Interviewer: The starting design is a 70-residue minibinder against a bacterial MoaD/ThiS family protein.

The target sequence is: MRIEVVTWVTKLTGGDGTQRQQFDEPVATGATVRSVLRQFSLRFPQLHEALWDRQSEDLAEHIEVLVNDTVLGISHTLDSEVKEGDRISLVGAFIRSPGVPRRDLCPHPRSP

The starting binder is: SNDDFNFSEDLLLEIMAFIGKLIRKSGKPYSAKEAARLIYDEFKEDGVTLEELEKVAELFLEKNYGMKAQ

The two are predicted to dock like this:
């Protein structure tokens, strides 16, 4: 299967923070989104630290996981099985536009 | 494919991820127009128009929920 890493997340897998990276990963029988991501992230300690919430053993909120271009938690969960031909994307879901002055995007009441 | 947009596939994925985060935090899906309006200030400095964000939100809802634009 394929794991794609995009944006600033690429800095955690040896990239430059901009250019997309793609990794081919083996899929064992009965592999899940959780098991594949856990095995992958163990090869990249900085990714492992950013991807997983140590207290909950669930995904941290800083990196969004998409399975075949769908957001995790809709058609797939961490415990859903994956197969050859599946694609997982790791995307930074946080403040964008580094170094550019932002308008007031502070915790305004519009943000629930 | 994402070739129908005036911005990179990486930016498209970031927008879709941000919409997913927004829905997960609120506990309900937004319409395409609502989602685009809520994220516009975040993405407008990348040169993305509100209309383009509405189209991405429509794509997001179709891919994730099987919904057509309403």
């Amino acid at each position: 299967m394929r794991i794609e890493v995009v944006t600033w997340v690429t800095k955690l897998t040896g990239g430059d923070g901009t250019q997309r990276q793609q990794f081919d990963e083996p899929v064992a029988t009965g592999a899940t989104v959780r098991s594949v991501l856990r095995q992958f992230s163990l090869r990249f300690p900085q990714l492992h630290e950013a991807l997983w919430d140590r207290q909950s053993e669930d995904l941290a909120e800083h990196i969004e996981v998409l399975v075949n271009d769908t957001v995790l938690g809709i058609s797939h969960t961490l415990d859903s099985e994956v197969k050859e031909g599946d694609r997982i994307s790791l995307v930074g879901a946080f403040i964008r536009s580094p170094g550019v002055p932002r308008r007031d995007l502070c915790p305004h009441p519009r943000s629930p | 494919s994402n070739d129908d947009f005036n911005f990179s596939e990486d930016l498209l994925l970031e927008i879709m991820a941000f919409i997913g985060k927004l829905i997960r935090k609120s506990g309900k899906p937004y319409s395409a127009k609502e989602a685009a309006r809520l994220i516009y200030d975040e993405f407008k400095e990348d040169g993305v128009t509100l209309e383009e964000l509405e189209k991405v939100a429509e794509l997001f809802l179709e891919k994730n929920y099987g919904m057509k634009a309403q």

How does it sit?

Designer: Every verdict on binding here comes from a computed interface, and neither structures nor outcomes are measured. In binder helix 1, A17 rests on the target's strand residues E64 and V91. Salt bridges flank it, joining binder E9 and D10 to target R20, E14 to target R96, R24 to target E64, and K25 to target E61. Helix 2 meets target R96 through E42, F43 and D46. Helix 3 lays F60, K63, N64 and Y65 along the target loop from D69 to I74.

Interviewer: What happens with E14H and E42D together?

Designer: Predicted affinity falls. In helix 1, E14 lay against target T7 and paired with R96, while E42 hydrogen-bonded to the R96 backbone. The mutant has no reliable placement. A mostly neutral histidine may be a poor partner for arginine, but neither swap can be blamed alone.

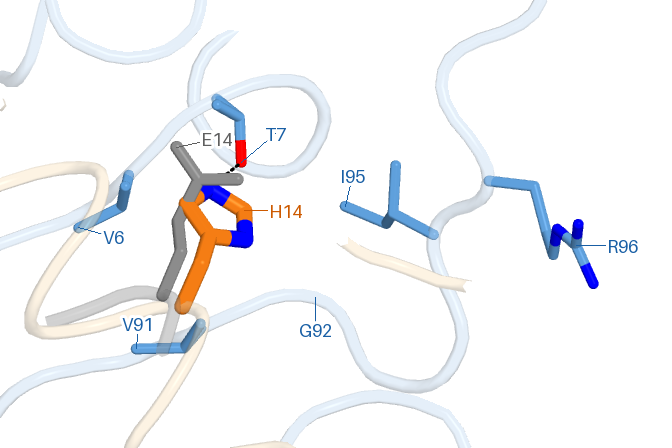
E14H is shown near target T7, V91 and R96, with the old side chain gray, the new one orange and target residues blue. In every panel, a dashed line is a polar contact in that particular model; the text goes by what most predictions agree on, which may be fewer bonds.

Interviewer: And N64L, in the binder's helix 3?

Designer: It underperforms the start in silico. The asparagine nestled against target T70 and I74 and hydrogen-bonded to the backbone of V71. Leucine is similar in size, but its side chain cannot make that bond, which may be why no dependable pose emerges.

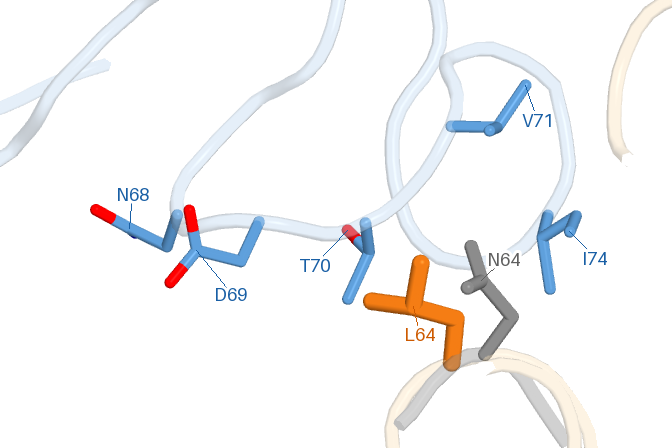
N64L is laid onto the earlier pose beside target T70, V71 and I74.

Interviewer: What if N64L comes with E45Q in helix 2?

Designer: That is a predicted loss too, so the start remains the running best. Binder E45 only grazed target P101, and neutralizing it does not rescue the leucine. The pose is uncertain, with the missing asparagine again a plausible cause.

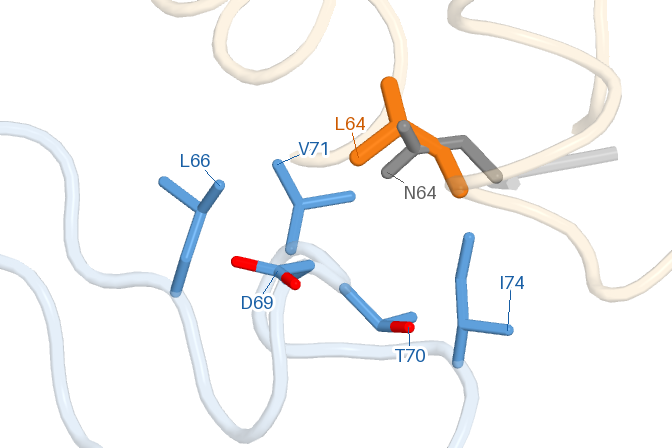
N64L appears with target D69, T70, V71 and I74.

Interviewer: How about K21R in helix 1?

Designer: Predicted affinity increases, making this the running best. The lysine merely brushed target E64, A93 and F94. Arginine lies against target E61 and F94, forms a salt bridge with E61 and hydrogen-bonds to its backbone. Its broad, flat, charged tip seems to suit a spot offering both an acid and an aromatic ring.

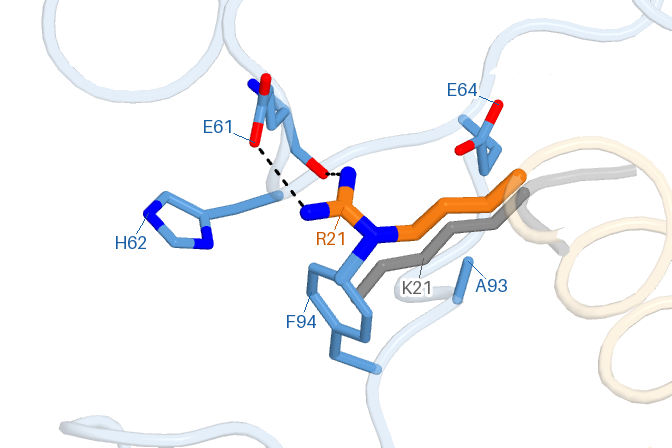
K21R is shown among target E61, E64 and F94.

Interviewer: With R21 in place, what do E14D and N64D do?

Designer: They bring a large predicted loss, with no trustworthy pose. Binder E14 touched target T7, which a shorter acid may not reach. Aspartate at binder position 64 lacks the amide hydrogens that probably served the bond to target V71, and adds negative charge near target D69. Either swap could be responsible.

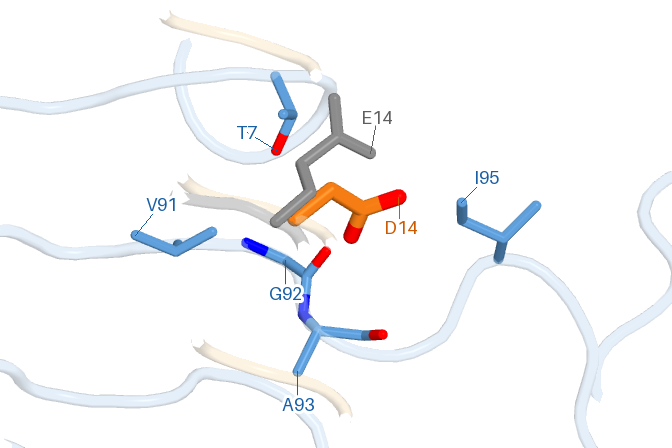
E14D is laid onto the earlier pose near target T7, V91 and I95.

Interviewer: What about F18H, in helix 1?

Designer: The mutant is less likely to bind, by the model. Both rings lean on target F94, so the contacts alone do not explain it. Perhaps the larger, more hydrophobic phenylalanine makes a better neighbor.

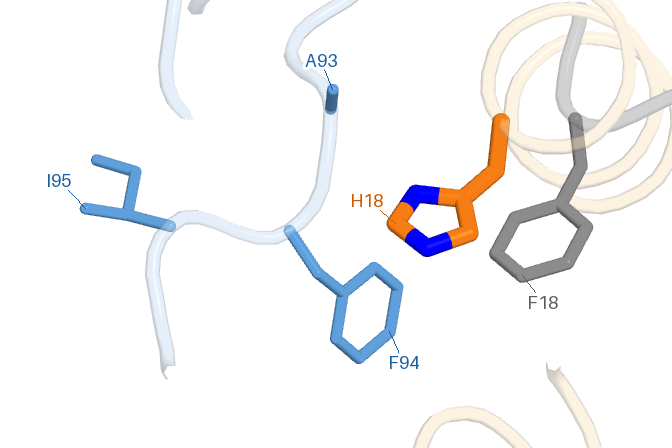
F18H is drawn beside target A93, F94 and I95.

Interviewer: And R21P?

Designer: Predicted affinity falls sharply, and the binder cannot be placed with confidence. The swap removes the arginine that engaged target E61 and F94. Proline also lacks the backbone hydrogen a helix uses, so it may distort helix 1.

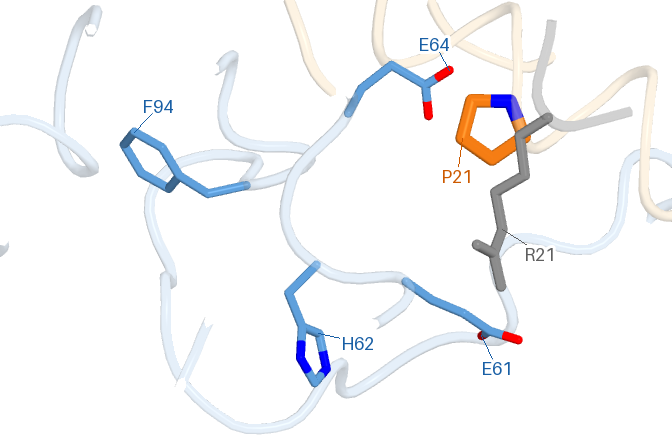
R21P is shown with target E61, H62, E64 and F94.

Interviewer: What comes of D4G, in the binder's opening loop, plus E42D?

Designer: A predicted gain, and both swaps are carried forward. Position 4 has no lasting target contact either way. D42 keeps the glutamate's contact with target R96 and adds a backbone hydrogen bond to it, although binder R21 stops lying against target E61. E42D also appeared in a losing pair, so I cannot credit it alone.

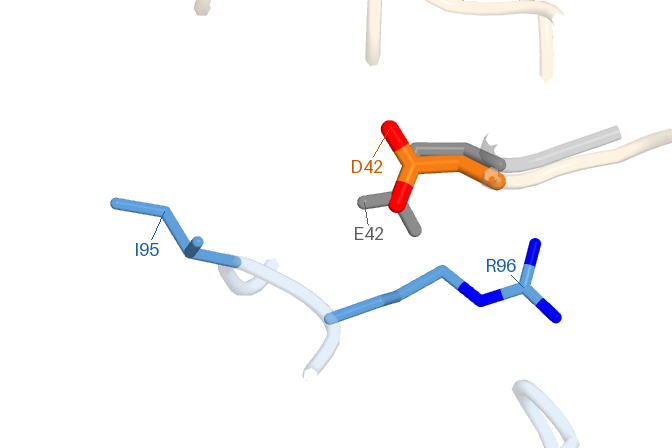
E42D appears next to target I95 and R96.

Interviewer: How do K25T and D42W fare?

Designer: Predicted affinity decreases. Binder K25 had a salt bridge to target E61, and D42 held target R96, but neither replacement keeps a stable contact. Elsewhere, binder F60 picks up target I74 while A17 loses target V91. The lost polar links probably matter, though their shares are unknown.

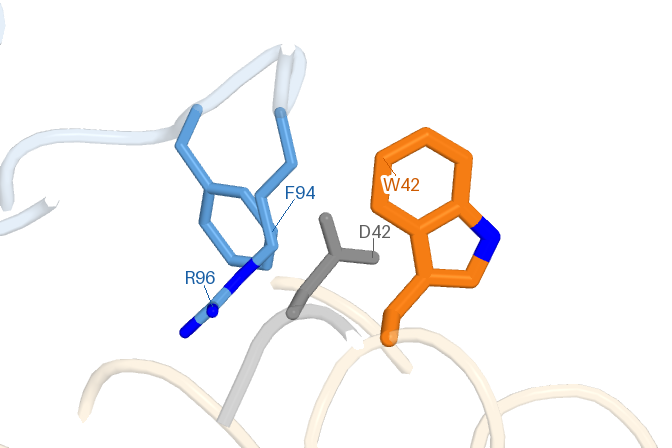
D42W is shown with target F94 and R96.

Interviewer: What does A17M do?

Designer: It underperforms by a wide margin in silico, leaving no credible pose. Alanine's methyl group already reached target E64 and V91. I infer that helix 1 sits too close to those strands to admit a methionine.

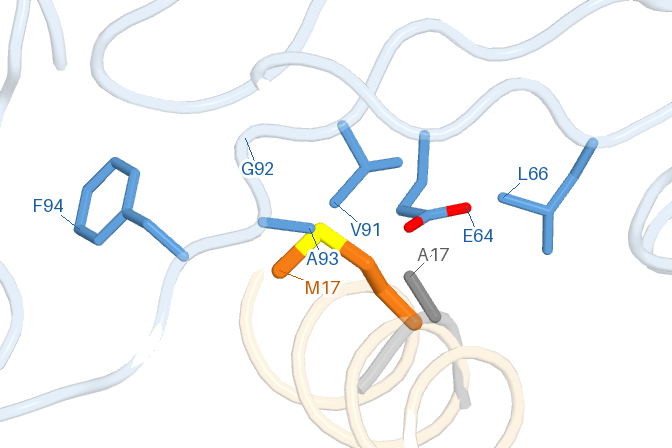
A17M is laid onto the earlier pose among target E64, L66 and V91.

Interviewer: And F18I combined with D42Y?

Designer: By the model, that mutant is far less likely to bind. In the running best, F18 and D42 both rest against target R96, and with the swaps the placement becomes unreliable. Losing a flat ring or an acid beside arginine could each hurt, as could tyrosine's bulk.

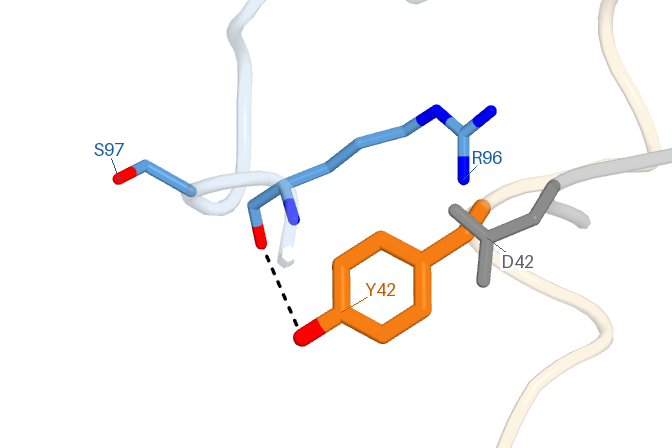
D42Y is drawn near target R96 and S97.

Interviewer: What about E45D?

Designer: Predicted affinity is essentially unchanged, and E45 stays. The glutamate skims target G99, and the aspartate skims target R103. With the charge preserved and so little contact, length seems unimportant in this design.

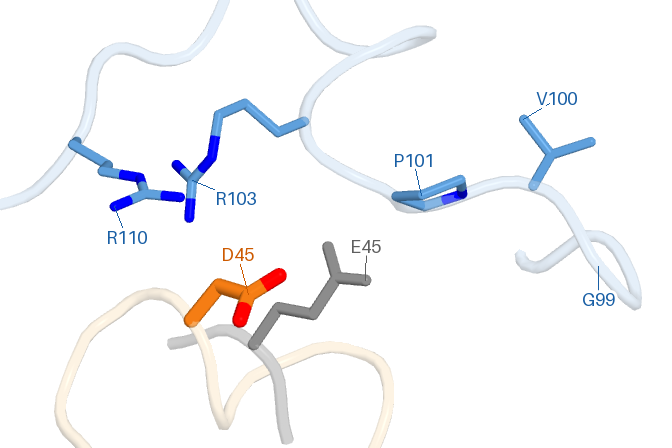
E45D is shown near target G99, P101 and R103.

Interviewer: Suppose helix 1 takes L13Y and R24E?

Designer: Predicted affinity decreases steeply, and no pose is convincing. Binder L13 lightly touched a patch including target V6, L66 and V91, where tyrosine may not fit. R24E turns the partner of target E64 into a like charge. Both are plausible causes.

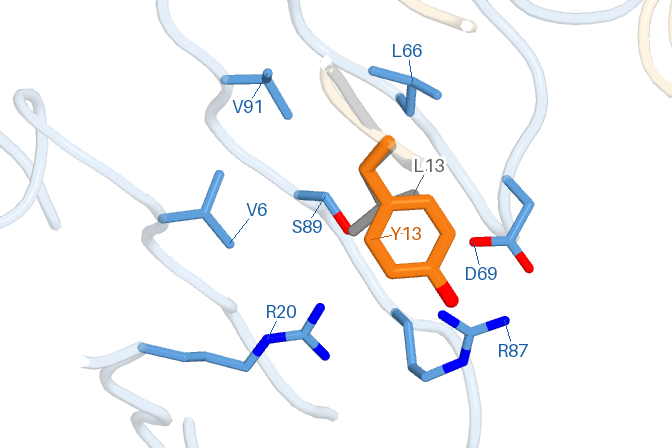
L13Y is laid onto the earlier pose near target V6, L66, S89 and V91.

Interviewer: How does D3Y do, in the opening loop?

Designer: It outperforms the running best in silico and replaces it. The aspartate had no regular partner, whereas tyrosine lies against target D69 and hydrogen-bonds to it. Binder E14 also gains contact with target F94. These additions apparently outweigh the costs: binder K63 loses its salt bridge to target D69, and E9 comes close to the target's acidic E4 and D69.

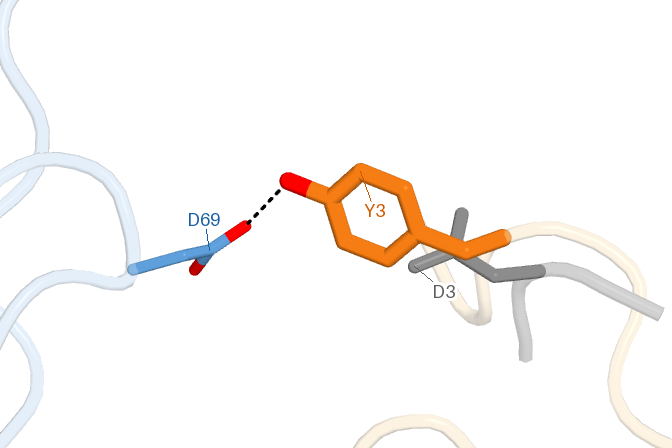
D3Y is shown beside target D69.

Interviewer: And G20P in the binder?

Designer: The predicted loss is large. Glycine made only glancing contact with target V71, while proline sits against it, and binder E9 is no longer close to target E4. Those changes do not account for the result. Strain from a proline within helix 1 is a likelier explanation.

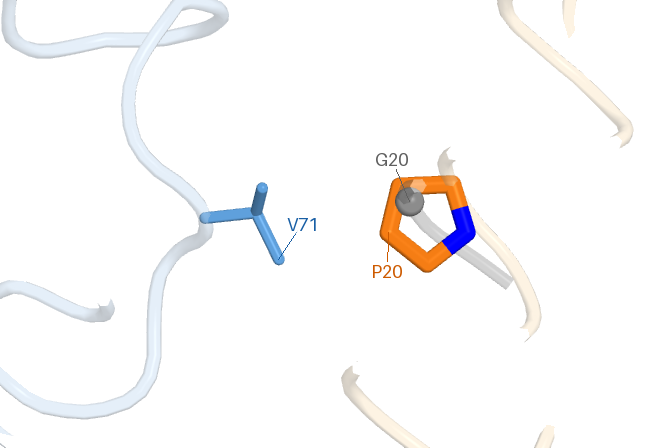
G20P appears next to target V71.

Interviewer: What happens with N6P and E9D?

Designer: Predicted affinity rises, and both swaps join the running best. Loop position 6 has no persistent target contact before or after. In helix 1, the shorter D9 gives up the salt bridge to target R20, now just grazing it, but escapes the like charges of target E4 and D69. Binder E45 gains a salt bridge to target R96 as D42 loses one, and E14 leaves target F94. Less repulsion or a stiffer loop could be helping.

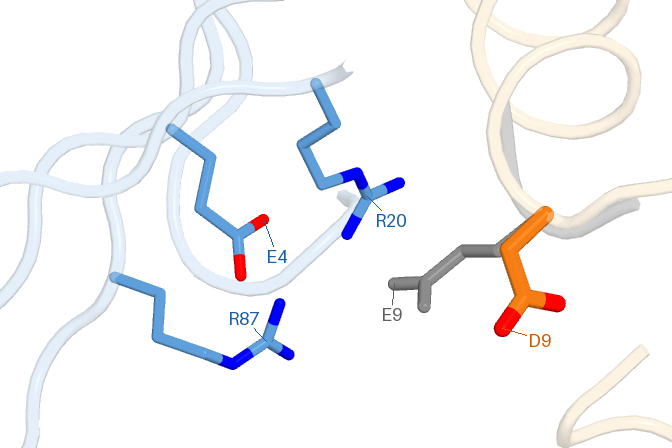
E9D is drawn with target E4, R20 and R87.

Interviewer: What about V56A in helix 3?

Designer: This mutant underperforms in silico. Neither side chain engages the target consistently, so the smaller one may weaken the binder's own packing. Elsewhere, binder E45 loses its salt bridge to target R96, while D46 gains one to target R102.

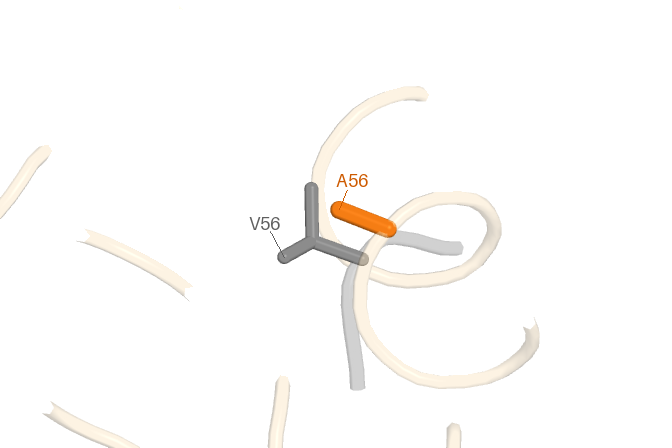
V56A is shown with no target residue near enough to draw.

Interviewer: And E52Q in helix 3, with A69P in the binder's tail?

Designer: Predicted affinity falls, so neither is kept. Neither position holds the target before or after. Again binder E45 lets go of target R96 and D46 pairs with target R102, but the contacts do not reveal how these swaps cause that.

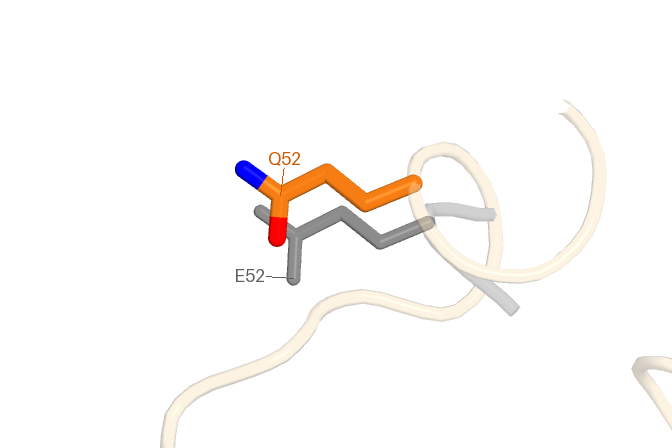
E52Q is shown without target residues, none being close enough to draw.

Interviewer: Which design is best overall?

Designer: The one carrying D3Y, D4G, N6P, E9D, K21R and E42D. Its predicted affinity is far above the start's, and its interface is modelled with confidence.

Its sequence is: SNYGFPFSDDLLLEIMAFIGRLIRKSGKPYSAKEAARLIYDDFKEDGVTLEELEKVAELFLEKNYGMKAQ

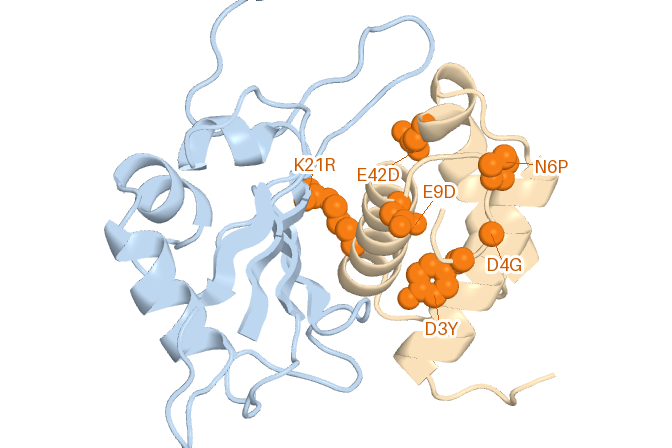
The whole final complex shows the target in pale blue, the binder in pale orange and side chains that differ from the start as orange spheres.

Interviewer: So what does this target want from a binder?

Designer: The predictions favor a helix 1 with small A17 against target E64 and V91, and aromatic F18 against target F94. Positive R21, R24 and K25 face the target's E61 and E64, with arginine preferred to lysine at 21. Acids meet the target's arginines: binder D10 pairs with R20, E14 with R102, and E45 and D46 with R96, where D42 adds a backbone hydrogen bond.

Along the target loop from D69 to I74, they favor aromatic binder residues Y3, F60 and Y65, with hydrogen bonds from Y3 to target D69 and from N64 to the target's V71 backbone.

They disfavor proline at 20 or 21 in helix 1, bulk at 17, histidine at 18, leucine at 64 and trimming V56 to alanine. Large aromatics at 42 and an acid at 24 also look unfavorable, though that evidence comes only from paired swaps.